# Reading an antibody interface on a TNase-like domain

## The target and its site

The target is a TNase-like domain-containing protein from Burkholderiales, and the binder is an antibody Fv made of one heavy-chain and one light-chain variable domain. Everything said here about structure or binding is computed, taken from a model's scoring of the interface and not measured at the bench.

Target sequence: MRVIDGDTVAVLSADRKMTRCRLYGIDAPEKGQAYGEVSKKSLSDLAYRKVLDVRLTGTDRYGRAICRLLLDGVDINREQVARGMAWVYRRYSQDRAYFDAEAGARSQRLGLWAGTNPVPPWDFRRQ

Starting antibody, the first parent sequence: VH: EVQLVESGGGLVKPGGSLKLSCAASGFTIGDYYMSWVRQTPEKRLEWVAMIRPGNGKTYYPDSVKGRFTISRDNAKNTLYLQMSSLRSEDTAMYYCARSFITFLFTYWGQGTLVTVSS VL: DIQMTQSPASQSASLGESVTITCLASQTINSYLAWYQQKPGKSPQLLIYAASSLRDGVPSRFSGSGSGTKFSFKISSLQAEDFVSYYCQQIFEIPSTFGGGTKLEIK

Predicted starting complex, target first:
Amino acid sequence: MRVIDGDTVAVLSADRKMTRCRLYGIDAPEKGQAYGEVSKKSLSDLAYRKVLDVRLTGTDRYGRAICRLLLDGVDINREQVARGMAWVYRRYSQDRAYFDAEAGARSQRLGLWAGTNPVPPWDFRRQ
Amino acid sequence: EVQLVESGGGLVKPGGSLKLSCAASGFTIGDYYMSWVRQTPEKRLEWVAMIRPGNGKTYYPDSVKGRFTISRDNAKNTLYLQMSSLRSEDTAMYYCARSFITFLFTYWGQGTLVTVSS
Amino acid sequence: DIQMTQSPASQSASLGESVTITCLASQTINSYLAWYQQKPGKSPQLLIYAASSLRDGVPSRFSGSGSGTKFSFKISSLQAEDFVSYYCQQIFEIPSTFGGGTKLEIK
């Protein structure tokens, strides 16, 4: 398994096929954006060298797999948000747990929330 | 399949020492936070030691700090708890646990009993 | 250290009923709370993390709620296997601490 950035991994399936997976419901800071490298390292700390349960939730318009990553039945996507390492991507997520995790990270000024006026990745990409 | 098997418990006198072992299979212990958690005869649960993945930094509550030492042998895939200066209040079932991050204990062994009595 | 006060210490109930268990933290722990089930002679097993998130594979009759200092754990439509012990745990700060437990007994 390889971590590509703070919300994207390449995972080896049981049939030994490498699949690129974007984490469901979250959006991490971009490469070159503040906290982008920190977010990537956080996902690596959670997922690298671990045996994960990868739940496919769909594909995007470019054919990329969208996944929920579980470790020991615990949601890694949520943990990235709870650590202040990703935003909840509101277009795809109705999960109260993700919004609660984001609110907690904001109130504790964790990760990307430690700065003033953090820029969402979707706005950063439009610059 | 993840398995954790504790051993090394027994009867020991106050002031004595004992070393517990936890044999892990189905995963590499150096890649996970690993902990010892004890359950007293009154059924209270208490975290007593943790070792982090990678650099192996260790953590303890004040109740056991200086008396207990957690360690691991990555070649044997085994976690240890060295206990010294044992007291009657250390009497408990000692569980080895794997954590999701730090204290979220997602896999537990079946425990090994330590009795500290005169 | 954060003290977790769990109540009740024991509770009797009948099959099919619902029960609620409460944990109070001595200071805010935000939502950094877990719930464990322990069957007799077995080690504890994680059911709920982050106060309200069910571990994958846990039946939906289990639920958790709360934030800050007050937390609830509910079992709806009690099954025979649910009459065991339950513990809360804060993971907000070191040392992590547990509530005193609740033994659920069949009437």
């Amino acid at each position: 398994m390889r971590v590509i950035d703070g919300d994207t991994v390449a995972v080896l399936s049981a049939d030994r096929k490498m699949t690129r997976c974007r984490l469901y419901g979250i959006d991490a800071p971009e490469k070159g954006q503040a906290y982008g490298e920190v977010s990537k390292k956080s996902l690596s700390d959670l997922a690298y060298r671990k045996v994960l349960d990868v739940r496919l939730t769909g594909t995007d318009r470019y054919g990329r797999a969208i996944c929920r990553l579980l470790l020991d039945g615990v949601d890694i996507n949520r943990e990235q948000v709870a650590r202040g390492m990703a935003w909840v991507y509101r277009r795809y997520s109705q999960d109260r747990a993700y919004f609660d995790a984001e609110a907690g990270a904001r109130s504790q000024r964790l990760g990307l929330w430690a700065g003033t006026n953090p820029v969402p990745p979707w706005d950063f990409r439009r610059q | 399949e993840v398995q954790l098997v504790e051993s090394g418990g027994g009867l020991v006198k106050p002031g004595g020492s004992l070393k517990l072992s936890c044999a892990a299979s189905g995963f590499t212990i150096g890649d996970y936070y690993m902990s010892w958690v004890r359950q007293t005869p009154e059924k209270r649960l208490e975290w007593v030691a943790m070792i982090r993945p990678g650099n192996g930094k260790t953590y303890y509550p004040d109740s056991v700090k200086g008396r207990f030492t957690i360690s691991r042998d990555n070649a044997k895939n085994t976690l240890y708890l060295q206990m010294s200066s044992l007291r009657s209040e250390d009497t408990a079932m000692y569980y080895c646990a794997r954590s999701f991050i730090t204290f979220l204990f997602t896999y537990w062994g079946q425990g090994t009993l330590v009795t500290v009595s005169s | 250290d954060i003290q977790m006060t769990q109540s009740p210490a024991s509770q009797s109930a009948s099959l099919g009923e619902s029960v609620t268990i409460t944990c109070l933290a001595s200071q805010t722990i935000n939502s950094y709370l877990a719930w464990y089930q322990q069957k007799p002679g077995k080690s504890p097993q994680l059911l709920i993390y982050a106060a309200s998130s069910l571990r994958d594979g846990v039946p939906s009759r289990f639920s958790g709620s709360g934030s800050g200092t007050k937390f609830s754990f509910k079992i709806s439509s009690l099954q025979a296997e649910d009459f065991v012990s339950y513990y809360c745990q804060q993971i907000f700060e070191i040392p992590s601490t547990f509530g005193g437990g609740t033994k659920l007994e069949i009437k």

Residues are numbered sequentially along each chain, not by an antibody scheme. The target's site mixes helices, strands and loops. Its central loop runs from Leu70 to Asp75, with oily residues (Leu70, Leu71, Val74) beside acidic ones (Asp72, Asp75). Basic Arg49 and Lys50 lie on one side, and the helix residues Arg78, Glu79 and Arg83 on another. Each variant below is compared with the parent sequence of that moment, and a variant predicted to do better becomes the new parent.

## CDR-H1 and the CDR-H3 loop

What happens when heavy-chain Y32F in CDR-H1 is combined with L104P and T106S in CDR-H3?

Prediction: this variant is expected to reduce affinity, so the parent sequence stays. Phe32 still rests against target Lys50, as Tyr32 did, and Ser106 keeps Thr106's hydrogen bond to target Asp72. The visible loss is at 104, where Leu104 covers target Val74 and Pro104 holds no steady contact. Less oily contact is a likely part of the cost, though the three mutations aren't separated.

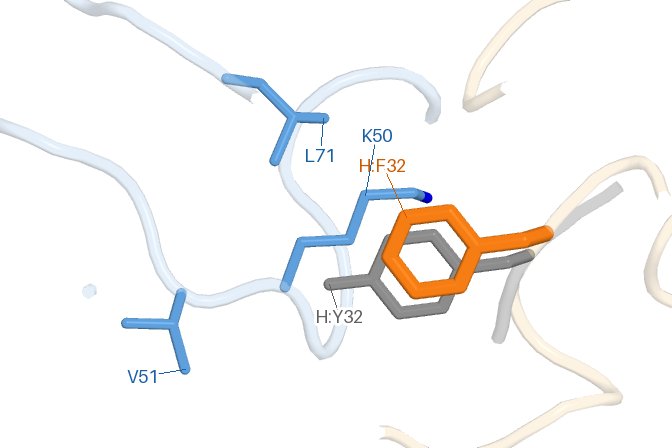
Heavy-chain Y32F, with the old side chain in gray, the new one in orange and target Lys50, Val51 and Leu71 in blue. Only one of the repeated predictions is pictured each time, with dashes for its possible hydrogen bonds; some don't hold up in repeat predictions, and the text doesn't count them.

What if heavy-chain F100Y in CDR-H3 is paired with light-chain F92L in CDR-L3?

Prediction: the effect is negative, and the parent sequence is unchanged. Phe100 lies among target Leu46, Leu71, Val74, Ile76 and Glu79. Tyr100 keeps all of these but Glu79. Light-chain Phe92 only grazes target Gln108, and Leu92 loses even that. Tyrosine's added polar group may suit such oily surroundings poorly, but either mutation could matter.

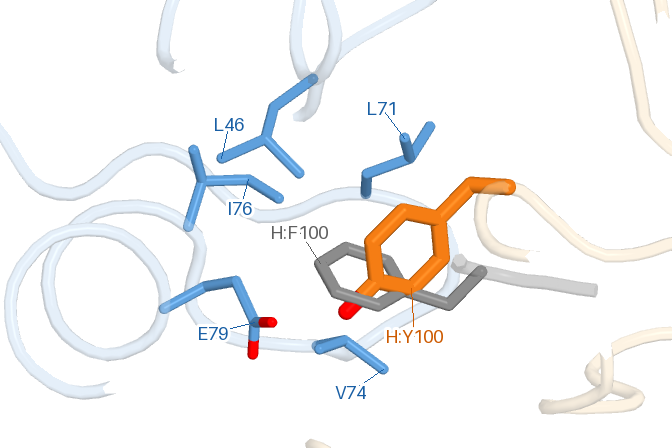
Heavy-chain F100Y beside target Leu46, Leu71, Val74, Ile76 and Glu79.

How does a larger ring fare: heavy-chain F100W with T106G, plus light-chain Y32T in CDR-L1?

Prediction: affinity is expected to fall sharply, and the variant is dropped. The model finds no placement it trusts, so the new contacts can't be read. At stake are Phe100's oily contacts, Thr106's hydrogen bond to target Asp72 and light-chain Tyr32's light touch on target Ala82, Gln108 and Leu110. Glycine has no side chain to replace threonine's bond, one plausible cost among three mutations.

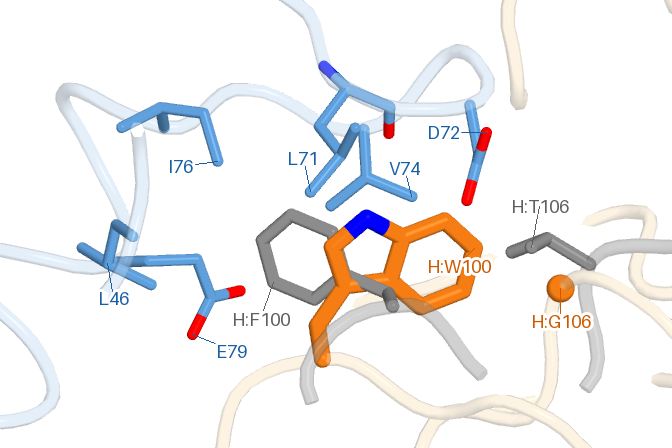
Heavy-chain F100W and T106G, with target Leu46, Leu71, Asp72, Val74, Ile76 and Glu79.

## The base of CDR-H3 and the light-chain side

Can heavy-chain R98Y in CDR-H3 work alongside light-chain S53Q in CDR-L2?

Prediction: the effect is negative, and the parent sequence holds. Arg98 forms a salt bridge with target Asp72. Tyr98 instead makes a hydrogen bond to that aspartate and leans against it. On the light chain, Gln53 gains contact with target Arg78, which Ser53 hardly reaches. A neutral tyrosine can't match arginine's charge pairing, which may outweigh the gain at 53.

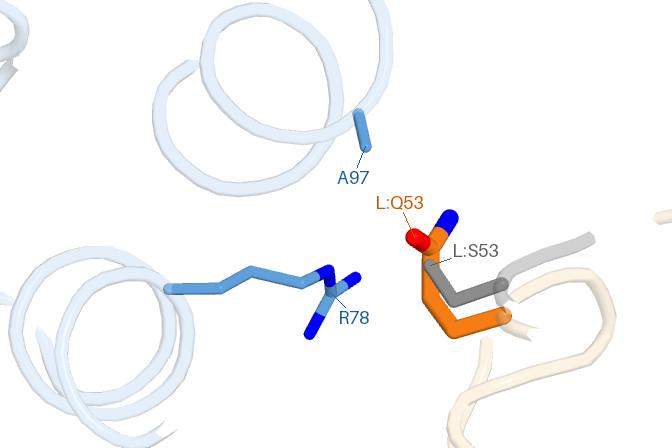
Light-chain S53Q near target Arg78 and Ala97.

What do heavy-chain I101V in CDR-H3, light-chain Y49E in the framework and light-chain L54I in CDR-L2 do together?

Prediction: they are expected to reduce affinity greatly, and none is kept. In the parent, heavy-chain Ile101 contacts target Glu79, while light-chain Tyr49 covers target Val74 and its side chain hydrogen-bonds to the backbone of target Asp75. Leu54 has no steady contact. The variant has no reliable pose. Glu49 would bring negative charge towards acidic Asp75, a possible reason for the drop.

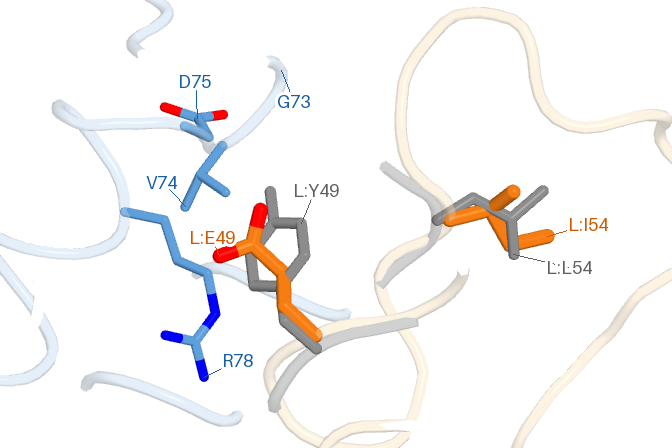
Light-chain Y49E and L54I, laid onto the earlier design's pose, with target Gly73, Val74, Asp75 and Arg78.

## CDR-H1 with CDR-H3, then CDR-H2

What if heavy-chain Y32F returns, this time with F100P?

Prediction: this variant is expected to enhance affinity, and both mutations enter the parent sequence. Phe32 keeps its contact with target Lys50 and adds Leu71. Pro100 gives up most of Phe100's contacts, keeping only Leu71, and light-chain Asn30 loses its hydrogen bond to target Gln108. The contact list therefore doesn't explain the gain. Phe32's extra oily contact may help, but the pair is untested one by one.

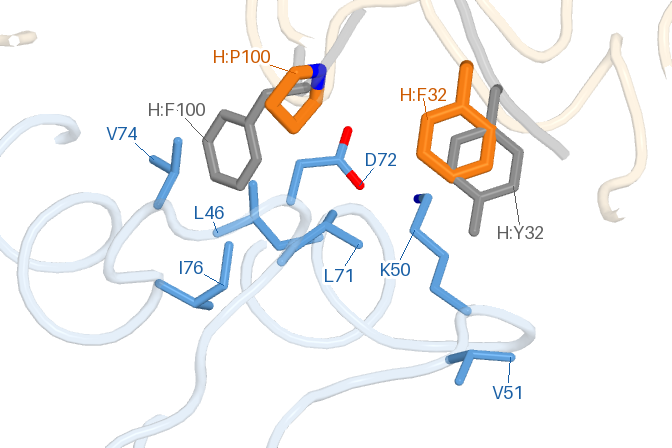
Heavy-chain F100P and Y32F, with target Leu46, Lys50, Val51, Leu71, Asp72, Val74 and Ile76.

Do heavy-chain R52K in CDR-H2 and F103L in CDR-H3 change anything?

Prediction: the effect is positive, and both are carried forward. Neither position has a steady target contact before or after. R52K keeps the positive charge and F103L keeps an oily side chain, so both are mild swaps. The contacts offer no reason for the improvement.

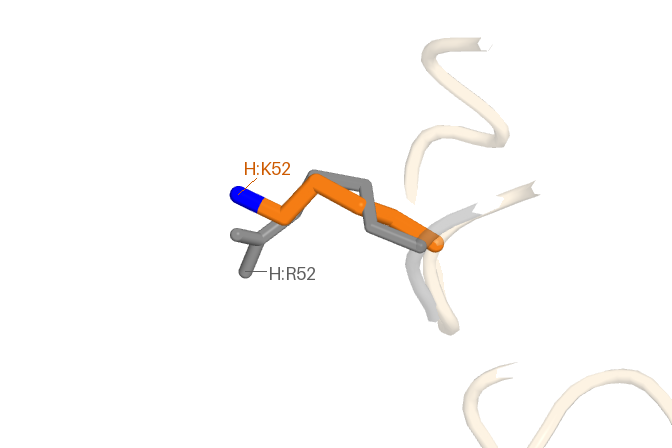
Heavy-chain R52K, with no target residue close enough to be drawn.

## Light-chain Tyr49 and its partners

What follows from heavy-chain R98Q in CDR-H3 with light-chain Y49L in the framework?

Prediction: a large loss of affinity is expected, and the parent sequence remains. No trustworthy pose emerges. Arg98's salt bridge with target Asp72 is at risk because glutamine is uncharged, and leucine can't supply the side-chain hydrogen bond that Tyr49 makes to the backbone of target Asp75. The variant can't say which matters more.

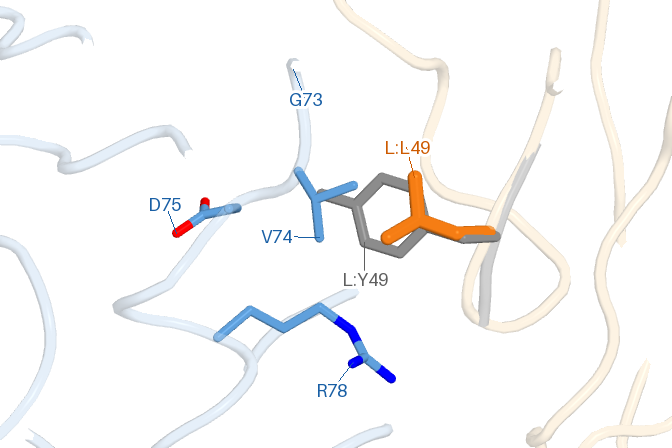
Light-chain Y49L, laid onto the earlier design's pose, with target Gly73, Val74, Asp75 and Arg78.

And heavy-chain D31Q in CDR-H1 with light-chain Y49M?

Prediction: the effect is strongly negative, and neither mutation is adopted. Here the pose is readable. Asp31 makes a salt bridge with target Arg49 and a backbone hydrogen bond to target Lys50, whereas Gln31 only brushes both residues. Met49 still covers target Val74 but loses Tyr49's bond to Asp75. Losing both polar links, one of them charged, probably hurts.

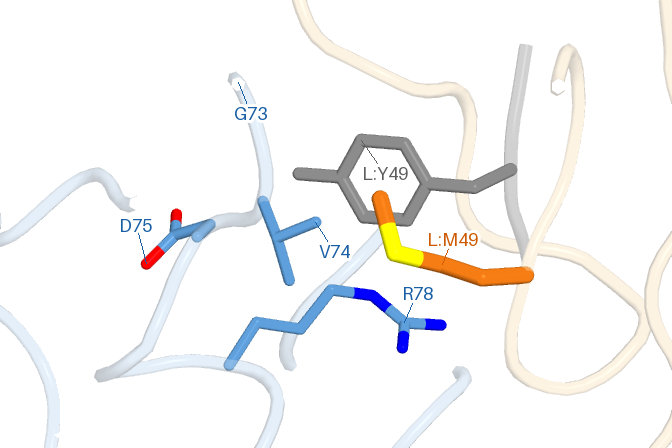
Light-chain Y49M near target Gly73, Val74, Asp75 and Arg78.

What if the light chain alone changes, with Y49L in the framework and A50I and D56Y in CDR-L2?

Prediction: affinity is expected to drop a great deal, so the parent sequence stands. Leu49 keeps target Val74 but not the bond to Asp75. Ile50 gains contact with target Arg78. Asp56 pairs with target Arg55, despite lying near like-charged target Asp53; Tyr56 touches Arg55 and Leu70 and keeps the backbone bond to Gly73, but has no charge to offer. Lost polar pairing seems to outweigh added bulk, with no single mutation isolated.

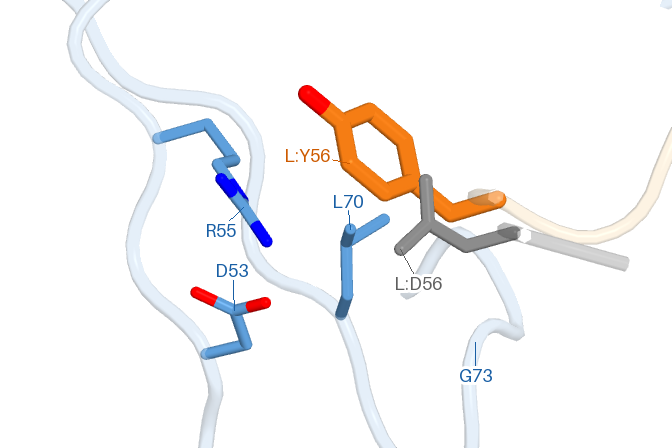
Light-chain D56Y, with target Asp53, Arg55, Leu70 and Gly73.

## The CDR-H3 tip and CDR-H2

Does a basic residue suit the tip, in heavy-chain P100K with light-chain A50Y?

Prediction: the effect is strongly negative, and the parent sequence is retained. Pro100 now rests on target Leu71, Asp72 and Val74, while light-chain Ala50 just grazes target Arg78. The variant yields no dependable pose. Lysine's charge may sit badly beside Leu71 and Val74, though the large Tyr50 could equally be involved.

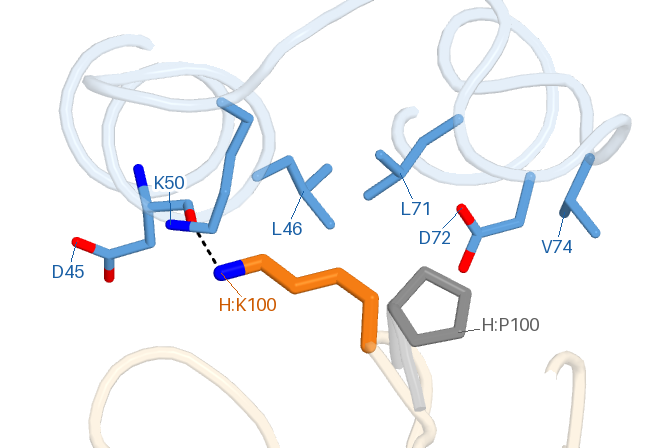
Heavy-chain P100K, with target Asp45, Leu46, Lys50, Leu71, Asp72 and Val74.

What do heavy-chain G54K in CDR-H2, heavy-chain I101L in CDR-H3 and light-chain I91R in CDR-L3 do?

Prediction: together they are expected to enhance affinity, and all three join the parent sequence. Lys54 reaches target Tyr48, where Gly54 makes no steady contact. Leu101 keeps Ile101's contact with target Glu79, and position 91 has no steady contact either way. Lysine's longer side chain offers a plausible reason, but the credit can't be assigned.

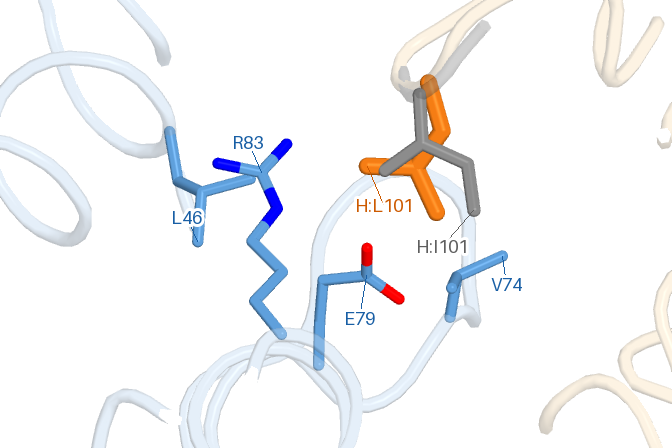
Heavy-chain I101L, with target Leu46, Val74, Glu79 and Arg83.

What about arginine at the tip, in heavy-chain P100R with Y107H, also in CDR-H3?

Prediction: affinity is expected to fall heavily, and the parent sequence is untouched. Pro100 touches target Leu71 and Asp72, and Tyr107 lies against Asp72. With no confident placement for the variant, the new contacts are unknown. A charged side chain beside oily Leu71 may be unwelcome, but Y107H may contribute too.

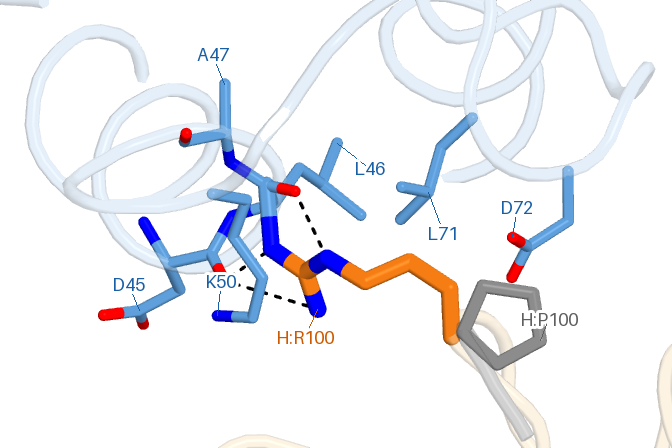
Heavy-chain P100R, with target Asp45, Leu46, Ala47, Lys50, Leu71 and Asp72.

## CDR-L2 and the helix contact

How does the antibody respond to heavy-chain L101S with light-chain R55Y and D56R?

Prediction: the effect is negative, and the parent sequence is kept. The whole pose shifts. Ser101 hydrogen-bonds to target Glu79, and light-chain Tyr55 keeps Arg55's bond to the backbone of target Asp72. Heavy-chain Tyr33 gains a hydrogen bond to target Arg83, but light-chain Asn30 loses its bond to Gln108. Arg56 can't replace Asp56's salt bridge with target Arg55, since both are positive; that may explain part of the loss.

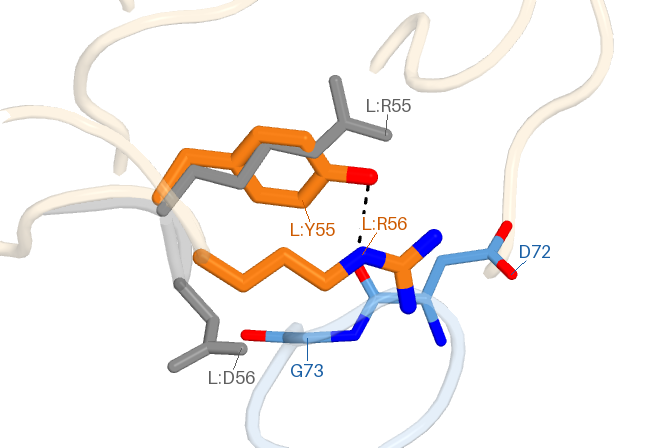
Light-chain D56R and R55Y, with the old binder laid onto the new pose and target Asp72 and Gly73 drawn.

## The whole interface

The best design overall carries heavy-chain Y32F, R52K, G54K, F100P, I101L and F103L, plus light-chain I91R. Its affinity is predicted to be far better than the starting antibody's.

Final sequence: VH: EVQLVESGGGLVKPGGSLKLSCAASGFTIGDFYMSWVRQTPEKRLEWVAMIKPKNGKTYYPDSVKGRFTISRDNAKNTLYLQMSSLRSEDTAMYYCARSPLTLLFTYWGQGTLVTVSS VL: DIQMTQSPASQSASLGESVTITCLASQTINSYLAWYQQKPGKSPQLLIYAASSLRDGVPSRFSGSGSGTKFSFKISSLQAEDFVSYYCQQRFEIPSTFGGGTKLEIK

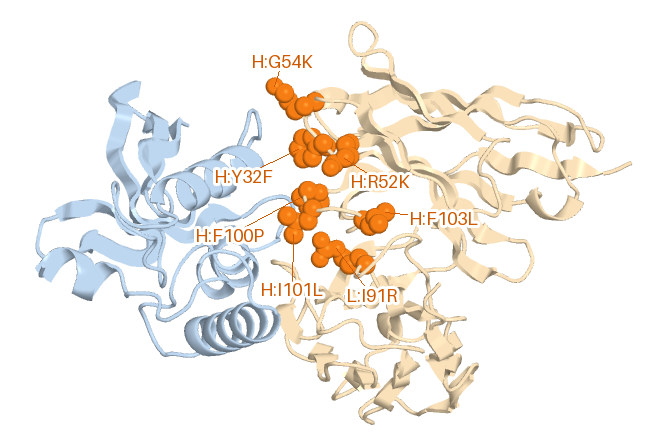
The whole final complex, with the target in pale blue, the binder in pale orange and the side chains that differ from the start as orange spheres.

## What this target wants from a binder

The predictions favor charge pairing around the central loop: heavy-chain Asp31 for target Arg49, heavy-chain Arg98 for target Asp72, and light-chain Asp56 for target Arg55. Every replacement tried at these positions belongs to a losing variant, always with other mutations, so each position's own weight is uncertain.

Light-chain Tyr49 looks worth keeping. Glutamate, leucine (twice) and methionine there all accompany large predicted losses. Where the pose is readable, oily contact with Val74 survives but the bond to Asp75 does not.

At heavy-chain position 100, the predictions favor compact, nonpolar proline over phenylalanine, with Y32F alongside. Tyrosine, tryptophan, lysine and arginine all sit in losing variants. More contact there is not reliably better.

Heavy-chain position 101 seems to accept an oily side chain against Glu79, leucine being the one in the best design. Lysine at heavy-chain position 54 adds reach to Tyr48. Thr106, with its hydrogen bond to Asp72, and Leu104, which covers Val74, are sensible to keep. The choices to avoid are neutral or opposite charges at the paired positions, a basic tip on CDR-H3, and any swap of light-chain Tyr49 that gives up its hydrogen bond.